Substitutions in a minibinder against Protein C10

The target was Protein C10 from Chironomini.

Target sequence: MSHSINLETTRSILIDILKAITLPENSKRINDAKSASGKETIKFFQNVFPIVMEIQMQVVTKYGFAGREGLVLYEQLVREFENTDQEIARLREQIRQNYLPPMSSGSSPDILI

Starting binder sequence: SLKELLEKIEALKAQLDALYEERKKNGDDDNEELEKEIESLEKKFFDLLEKYFFLEFFRQLNQ

Co-folded model of the target and the binder:
Amino acid sequence: MSHSINLETTRSILIDILKAITLPENSKRINDAKSASGKETIKFFQNVFPIVMEIQMQVVTKYGFAGREGLVLYEQLVREFENTDQEIARLREQIRQNYLPPMSSGSSPDILI
Amino acid sequence: SLKELLEKIEALKAQLDALYEERKKNGDDDNEELEKEIESLEKKFFDLLEKYFFLEFFRQLNQ
């Protein structure tokens, strides 16, 4: 494997993934899957996670990471940058929010009205 | 196995739910140690979820 990426390419890939997630057809797919999941955390993940992974896979293919094996390699490489770069960590968290339910809001509310 | 990993994930969720009930039972009491424990377990829970479903996504392709 001669695939490697630098910091700027990693940032570009992550931005492209976020742009792809916001495309109307993809946003609709994600929102429909969220609606179909109801309130069950595991079912939410089962329905939404594959859609986001498919979008990521399509984007990273443009950078030479083909198929699901390419996505696995990409994920391994990006984790190294995520551990040392705050902007990459922030972008990765934004992507994760599309398939991870907010757990801290699922308990009794601390909200004042 | 993937089934065993899912069982671990569900066990963590049960632990989190118990801590959420403890926080609710305490009302307005600011318990810094309880909040740190909740945050730590939430991070572990989400990390395991991501690993489980990423492996499941990859495994389904190899079937």

Every structure and binding outcome described here was predicted by computation, and none was measured in an experiment.

In round 1, Phe53→Glu in the binder's second helix was predicted to be neutral. The ring had rested against target Phe45, Gln46 and Phe49. In a shifted pose, glutamate still touched both phenylalanines and hydrogen-bonded to Gln46, which may have offset the loss of aromatic surface. The starting design remained the parent sequence.

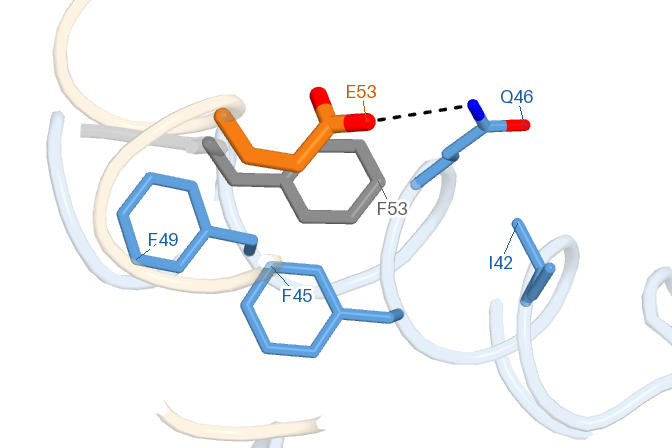
Binder Phe53→Glu beside target Phe45, Gln46 and Phe49, with the old side chain gray, the new one orange and target residues blue. Dashes in these pictures mark polar contacts in a single prediction; the discussion ignores those that don't recur across predictions.

Round 2 combined Tyr20→Trp in the first helix with Glu50→Gln in the second, and the variant was predicted to bind worse. Binder Tyr20 had only grazed the target, whereas Glu50 had formed a salt bridge with target Arg96 and a hydrogen bond to target Tyr99. Losing that charge was a plausible cause, but no reliable pose emerged and the substitutions could not be judged separately.

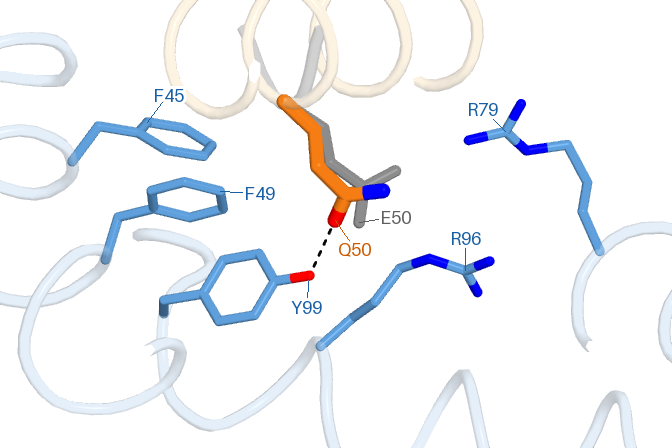
Binder Glu50→Gln with target Arg79, Arg96 and Tyr99.

Tyr20→Ile, alone in round 3, left predicted binding about the same. The tyrosine had brushed target Met103 and Ser104, and after a shift in pose the isoleucine made similarly slight contact with target Ser108. The aromatic ring seemed dispensable at this edge of the interface, and the parent sequence was kept.

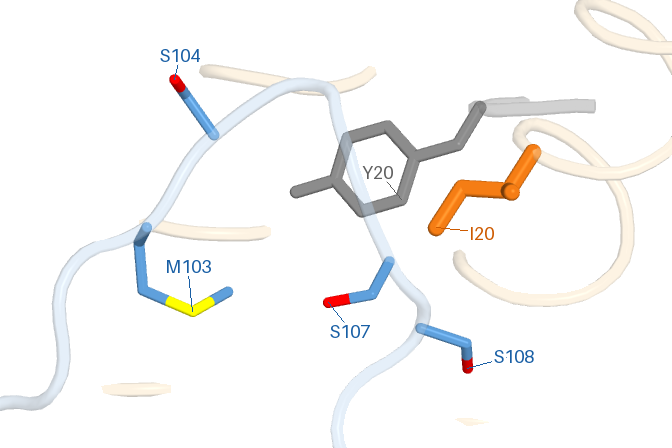
Binder Tyr20→Ile near target Met103, Ser104 and Ser108.

In round 4, Leu6→Phe in the first helix was predicted to boost binding. Leucine had made no lasting contact, but the larger ring reached target Ile42, a suitable hydrophobic partner. Binder Ile9 also met that isoleucine, while binder Lys13 and Tyr20 settled against target Thr41 and Met103, respectively. The gain may have come from this broader involvement of the first helix, and Phe6 was carried forward.

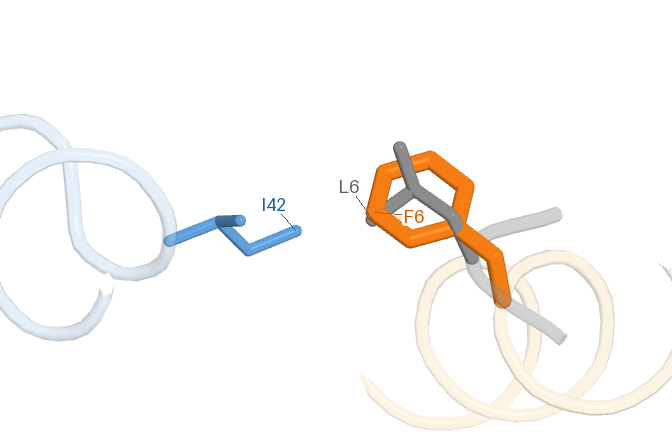
Binder Leu6→Phe with target Ile42.

Round 5 brought Phe58→Leu, near the end of the second helix, and the modelled interaction got stronger. Leucine lay against target Arg68 and Val72, as the ring had. The pose moved, however, giving binder Asp47 a salt bridge to target Arg79 while the first helix lost its contacts with target Thr41 and Ile42. The smaller side chain perhaps let the second helix sit more comfortably. Leu58 joined the parent sequence.

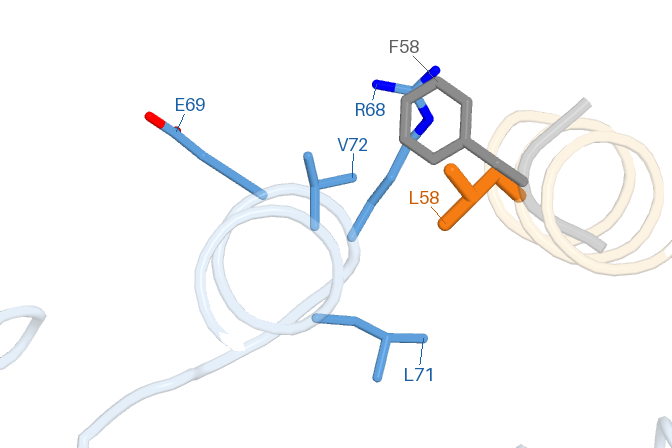
Binder Phe58→Leu beside target Arg68 and Val72.

Glu50→Asp in round 6 was predicted to be neutral and was not retained. The shorter acid preserved the salt bridges to target Arg79 and Arg96 and the hydrogen bond to target Tyr99, while giving up packing against target Phe49 and Arg96. This suggested that the carboxylate mattered more than the length of the chain carrying it.

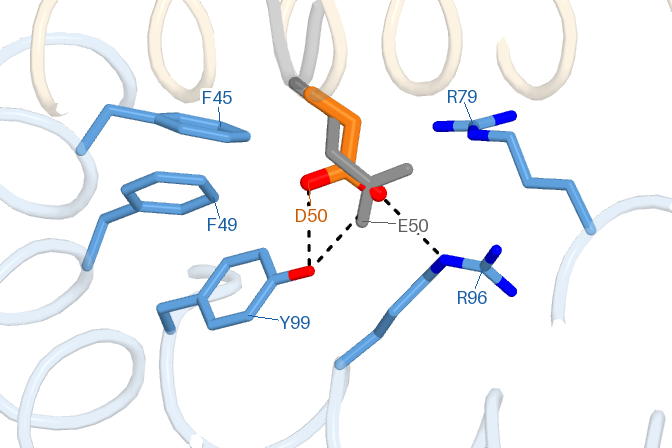
Binder Glu50→Asp among target Arg79, Arg96 and Tyr99.

In round 7, Phe46→Trp in the second helix made little difference to predicted binding. The indole kept the phenylalanine's contacts with target Thr41, Leu100 and Met103 and added target Phe45, Pro101 and Ile111. There was evidently room for a bigger ring, but the contacts did not explain why the extra packing brought no gain. Binder Phe46 stayed.

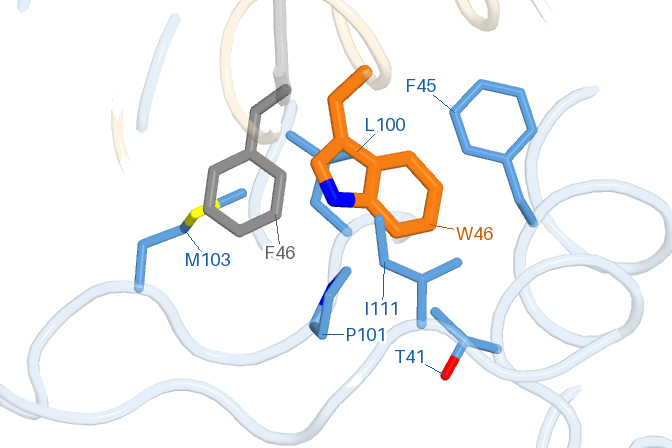
Binder Phe46→Trp with target Thr41, Leu100, Pro101 and Met103.

With Leu49→Tyr in round 8, also in the second helix, the binder was predicted to bind far worse. Leucine had touched target Ile42 and Phe45, whereas tyrosine lay against target Phe45 and Phe49. The binder moved, losing the salt bridge from its Asp47 to target Arg79 and the packing of its Glu50 against target Arg96. A bulky phenol may have been hard to accommodate against this target helix.

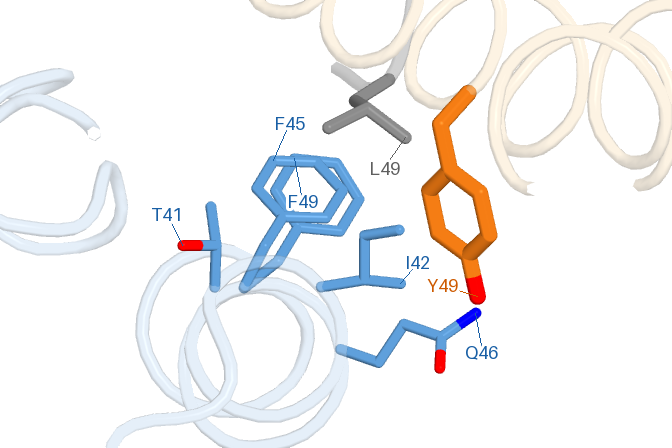
Binder Leu49→Tyr beside target Ile42, Phe45 and Phe49.

Round 9 paired Phe53→Leu with its helical neighbour Phe54→Leu, and the predicted effect was negative. Binder residue 53 kept target Phe45 and Phe49 but lost Gln46, while binder residue 54 kept target Phe49 and Glu75 but lost Met53 and Leu71. The leucines probably covered this largely hydrophobic surface less fully than the rings had, although neither could be blamed individually.

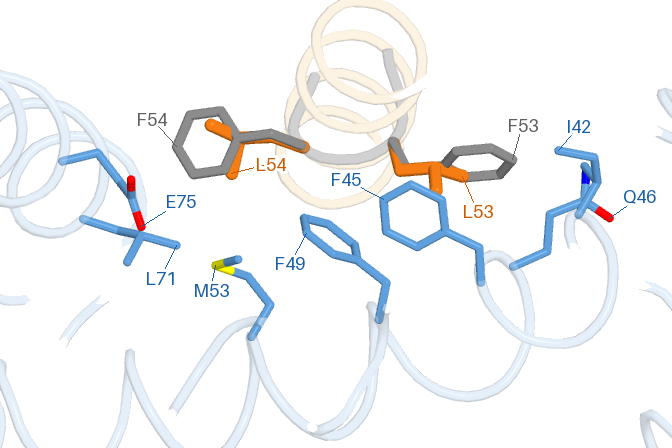
Binder Phe53→Leu and Phe54→Leu with target Phe45, Gln46, Phe49, Met53 and Leu71.

Leu49→Phe in round 10 was predicted to diminish binding. The ring retained the leucine's contacts with target Ile42 and Phe45 and added target Ile111, so lost contacts offered no explanation. Taken with the tyrosine result, it suggested that aromatic bulk was unwelcome at binder position 49, with or without a hydroxyl.

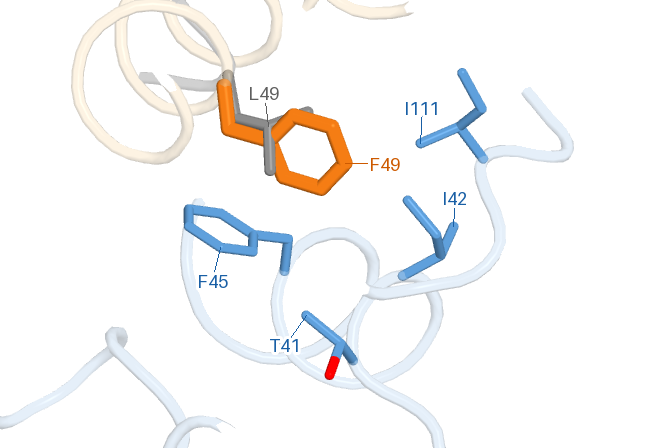
Binder Leu49→Phe near target Ile42, Phe45 and Ile111.

In round 11, Phe54→Gln was predicted to be deleterious. The binder's phenylalanine had spanned target Phe49, Met53, Leu71 and Glu75, and of these glutamine reached only Phe49. A flexible, polar amide was presumably a poor replacement for a broad ring among mostly nonpolar side chains.

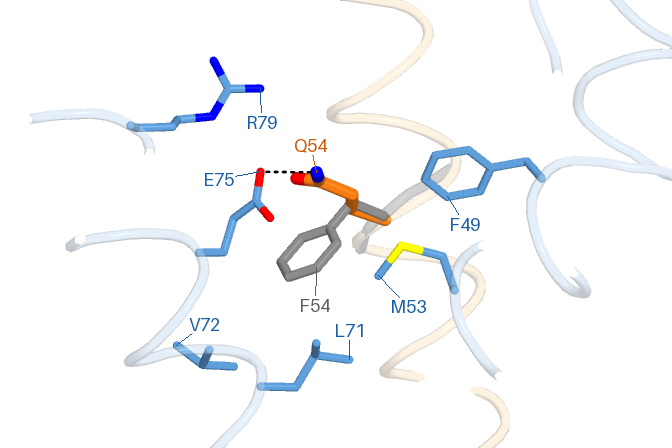
Binder Phe54→Gln among target Phe49, Met53, Leu71 and Glu75.

Round 12 introduced Leu58→Trp, and the modelled interaction got weaker. Tryptophan held on to target Val72 but lost target Arg68. As the pose shifted, some first-helix contacts returned and the salt bridge from binder Asp47 to target Arg79 disappeared, partly reversing the changes of round 5. Leucine had now outperformed both phenylalanine and tryptophan, which pointed to a preference for modest size here.

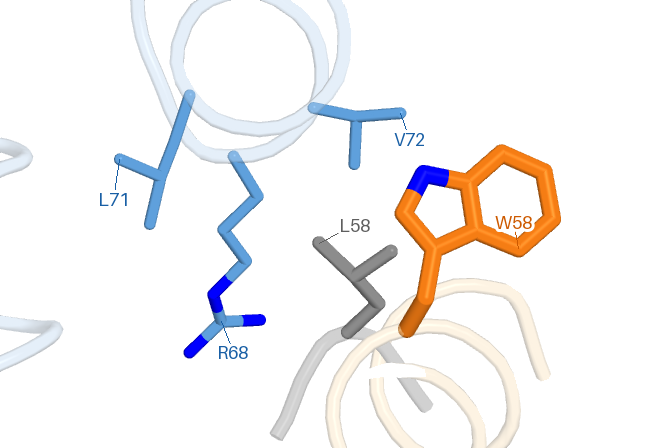
Binder Leu58→Trp with target Arg68, Leu71 and Val72.

Phe6→Asn and Glu50→Asn came together in round 13, with a strongly negative predicted effect. In the parent sequence, Phe6 had no persistent partner, while Glu50 formed salt bridges with target Arg79 and Arg96 and a hydrogen bond to target Tyr99. The variant could not be placed on the target with confidence. As in round 2, suspicion fell on the missing charge, but the accompanying substitution left that unproven.

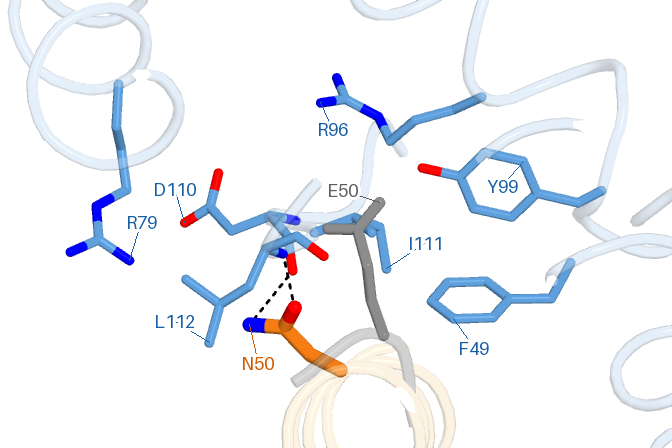
Binder Glu50→Asn near target Phe49, Arg79, Arg96 and Tyr99.

In round 14, a variant carrying Lys13→Val in the first helix and Phe54→His was predicted to bind worse. Binder residue 13 exchanged target Ile111 for Leu112. Histidine kept target Phe49, Met53 and Glu75 but lost Leu71, and the binder's salt bridges to target Arg79 also went. A smaller, more polar ring may have suited the site less well, though the valine could have contributed.

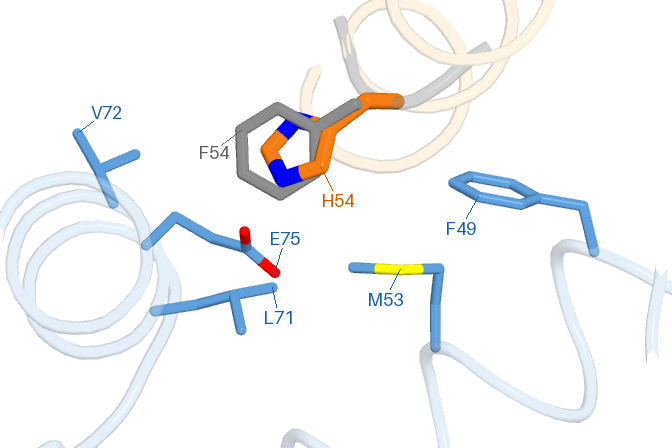
Binder Phe54→His beside target Phe49, Met53, Leu71 and Glu75.

Round 15 combined Lys13→Trp with Leu61→Gln at the end of the second helix, and the pair was predicted to be neutral. In an altered pose, tryptophan touched target Ile42 where lysine had touched target Ile111. Glutamine kept the leucine's contact with target Met57 but lost target Arg68. Either both positions were tolerant or their effects cancelled, and neither substitution was kept.

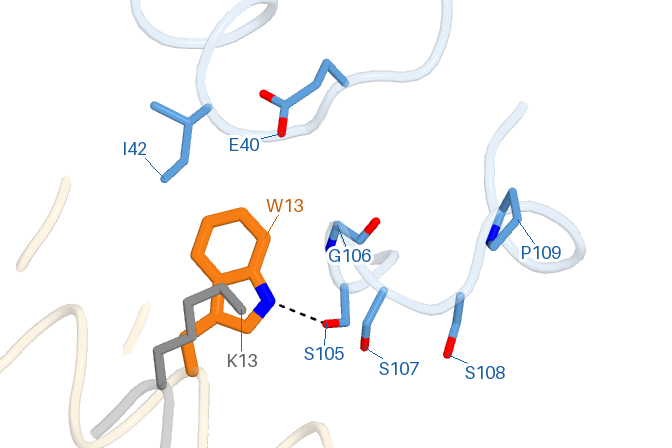
Binder Lys13→Trp with target Glu40, Ile42 and the stretch from Ser105 to Pro109.

Phe54→Ile in round 16 was predicted to diminish binding sharply. Isoleucine still met target Phe49, Met53 and Glu75, but the pose changed and target Leu71 was lost, as it had been with every other replacement of this ring. The short, branched side chain probably lacked the necessary reach, although that alone did not explain the size of the penalty.

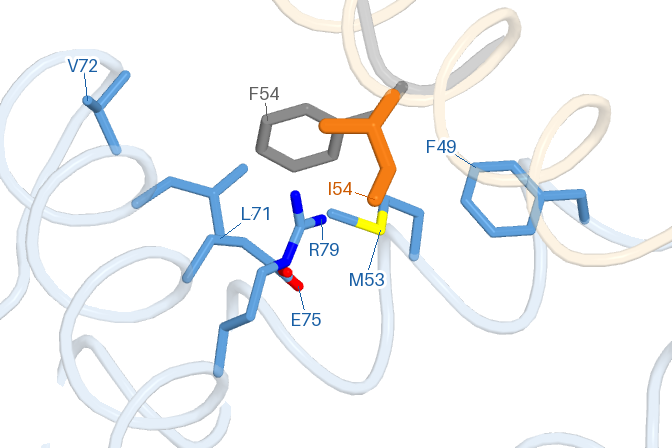
Binder Phe54→Ile among target Phe49, Met53, Leu71 and Glu75.

In round 17, Asp30→Ile in the binder's loop and Leu49→Gly were together predicted to be highly beneficial. Residue 30 had no stable target contact before or after. Glycine only skimmed target Phe45, where leucine had leaned on both that ring and target Ile42. The binder repositioned, bringing its Phe6 and Ile9 back onto target Ile42 and its Lys13 onto target Thr41, while its Asp47 lost the salt bridge to target Arg79.

Removing the side chain at position 49 may have let the helices settle better against the target, which would fit the poor predictions for larger residues there. Glycine usually costs helix stability, however, and neither substitution was tried alone, so the credit belonged to the pair. Both entered the parent sequence.

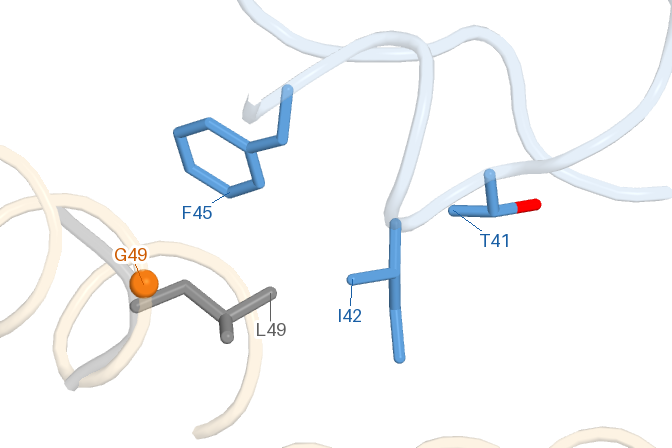
Binder Leu49→Gly beside target Thr41, Ile42 and Phe45.

With Phe53→Tyr in round 18, the modelled interaction got much weaker. Tyrosine kept target Phe45 and Phe49 but traded target Gln46 for Pro50 and Met53. The binder shifted, and the contacts just regained by its Phe6, Ile9 and Lys13 were lost. Because glutamate had been tolerated here in an earlier parent sequence, the added length of a rigid ring bearing a hydroxyl seemed a likelier cause than polarity itself. Binder Phe53 was retained.

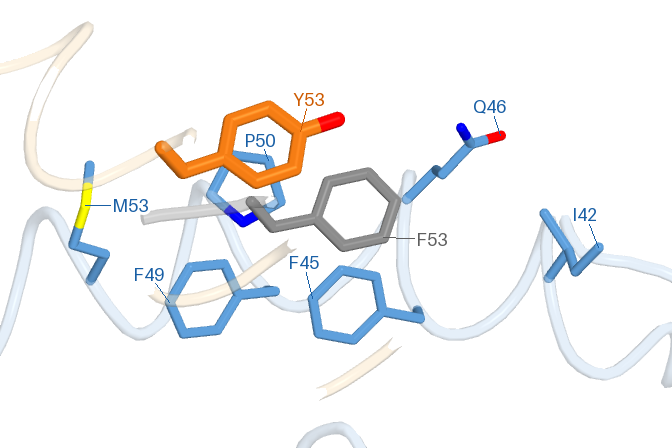
Binder Phe53→Tyr with target Phe45, Gln46, Phe49, Pro50 and Met53.

The best design was that of round 17, carrying Leu6→Phe, Asp30→Ile, Leu49→Gly and Phe58→Leu. It was predicted to bind far better than the starting design, and its interface was modelled with confidence.

Final binder sequence: SLKELFEKIEALKAQLDALYEERKKNGDDINEELEKEIESLEKKFFDLGEKYFFLEFLRQLNQ

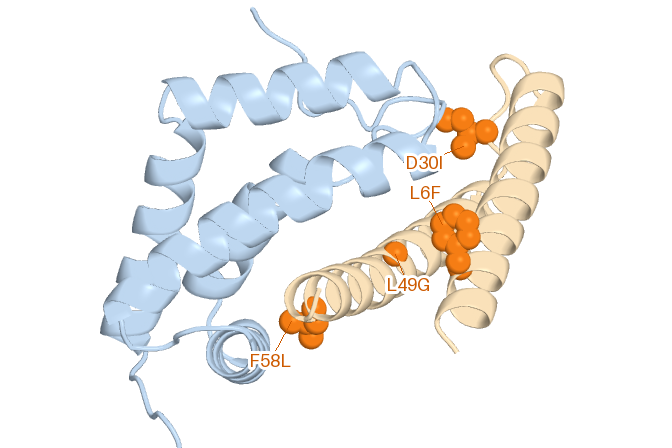
The whole final complex, with the target pale blue, the binder pale orange and side chains that differ from the start as orange spheres.

Overall, the predictions favored a largely hydrophobic face on the binder's second helix. Binder Phe53 lay against target Phe45 and Phe49, binder Phe54 reached across target Phe49, Met53 and Leu71, and binder Phe57, never varied, covered target Pro50, Met53 and Met57. Binder Phe45 and Phe46 engaged the target loop around Met103, with tryptophan tolerated at 46. Beside this face, the models favored an acid at binder position 50, either glutamate or aspartate, facing target Arg96 and Tyr99. They also preferred leucine at 58 against target Arg68 and Val72, and phenylalanine at 6 within reach of target Ile42.

The changes to avoid, as predicted, were aromatic bulk at binder positions 49 and 58, tyrosine at 53, smaller or polar residues at 54, and probably a neutral amide at 50. At position 49 the predictions favored leaving space, with glycine faring best, at least when accompanied by isoleucine at 30.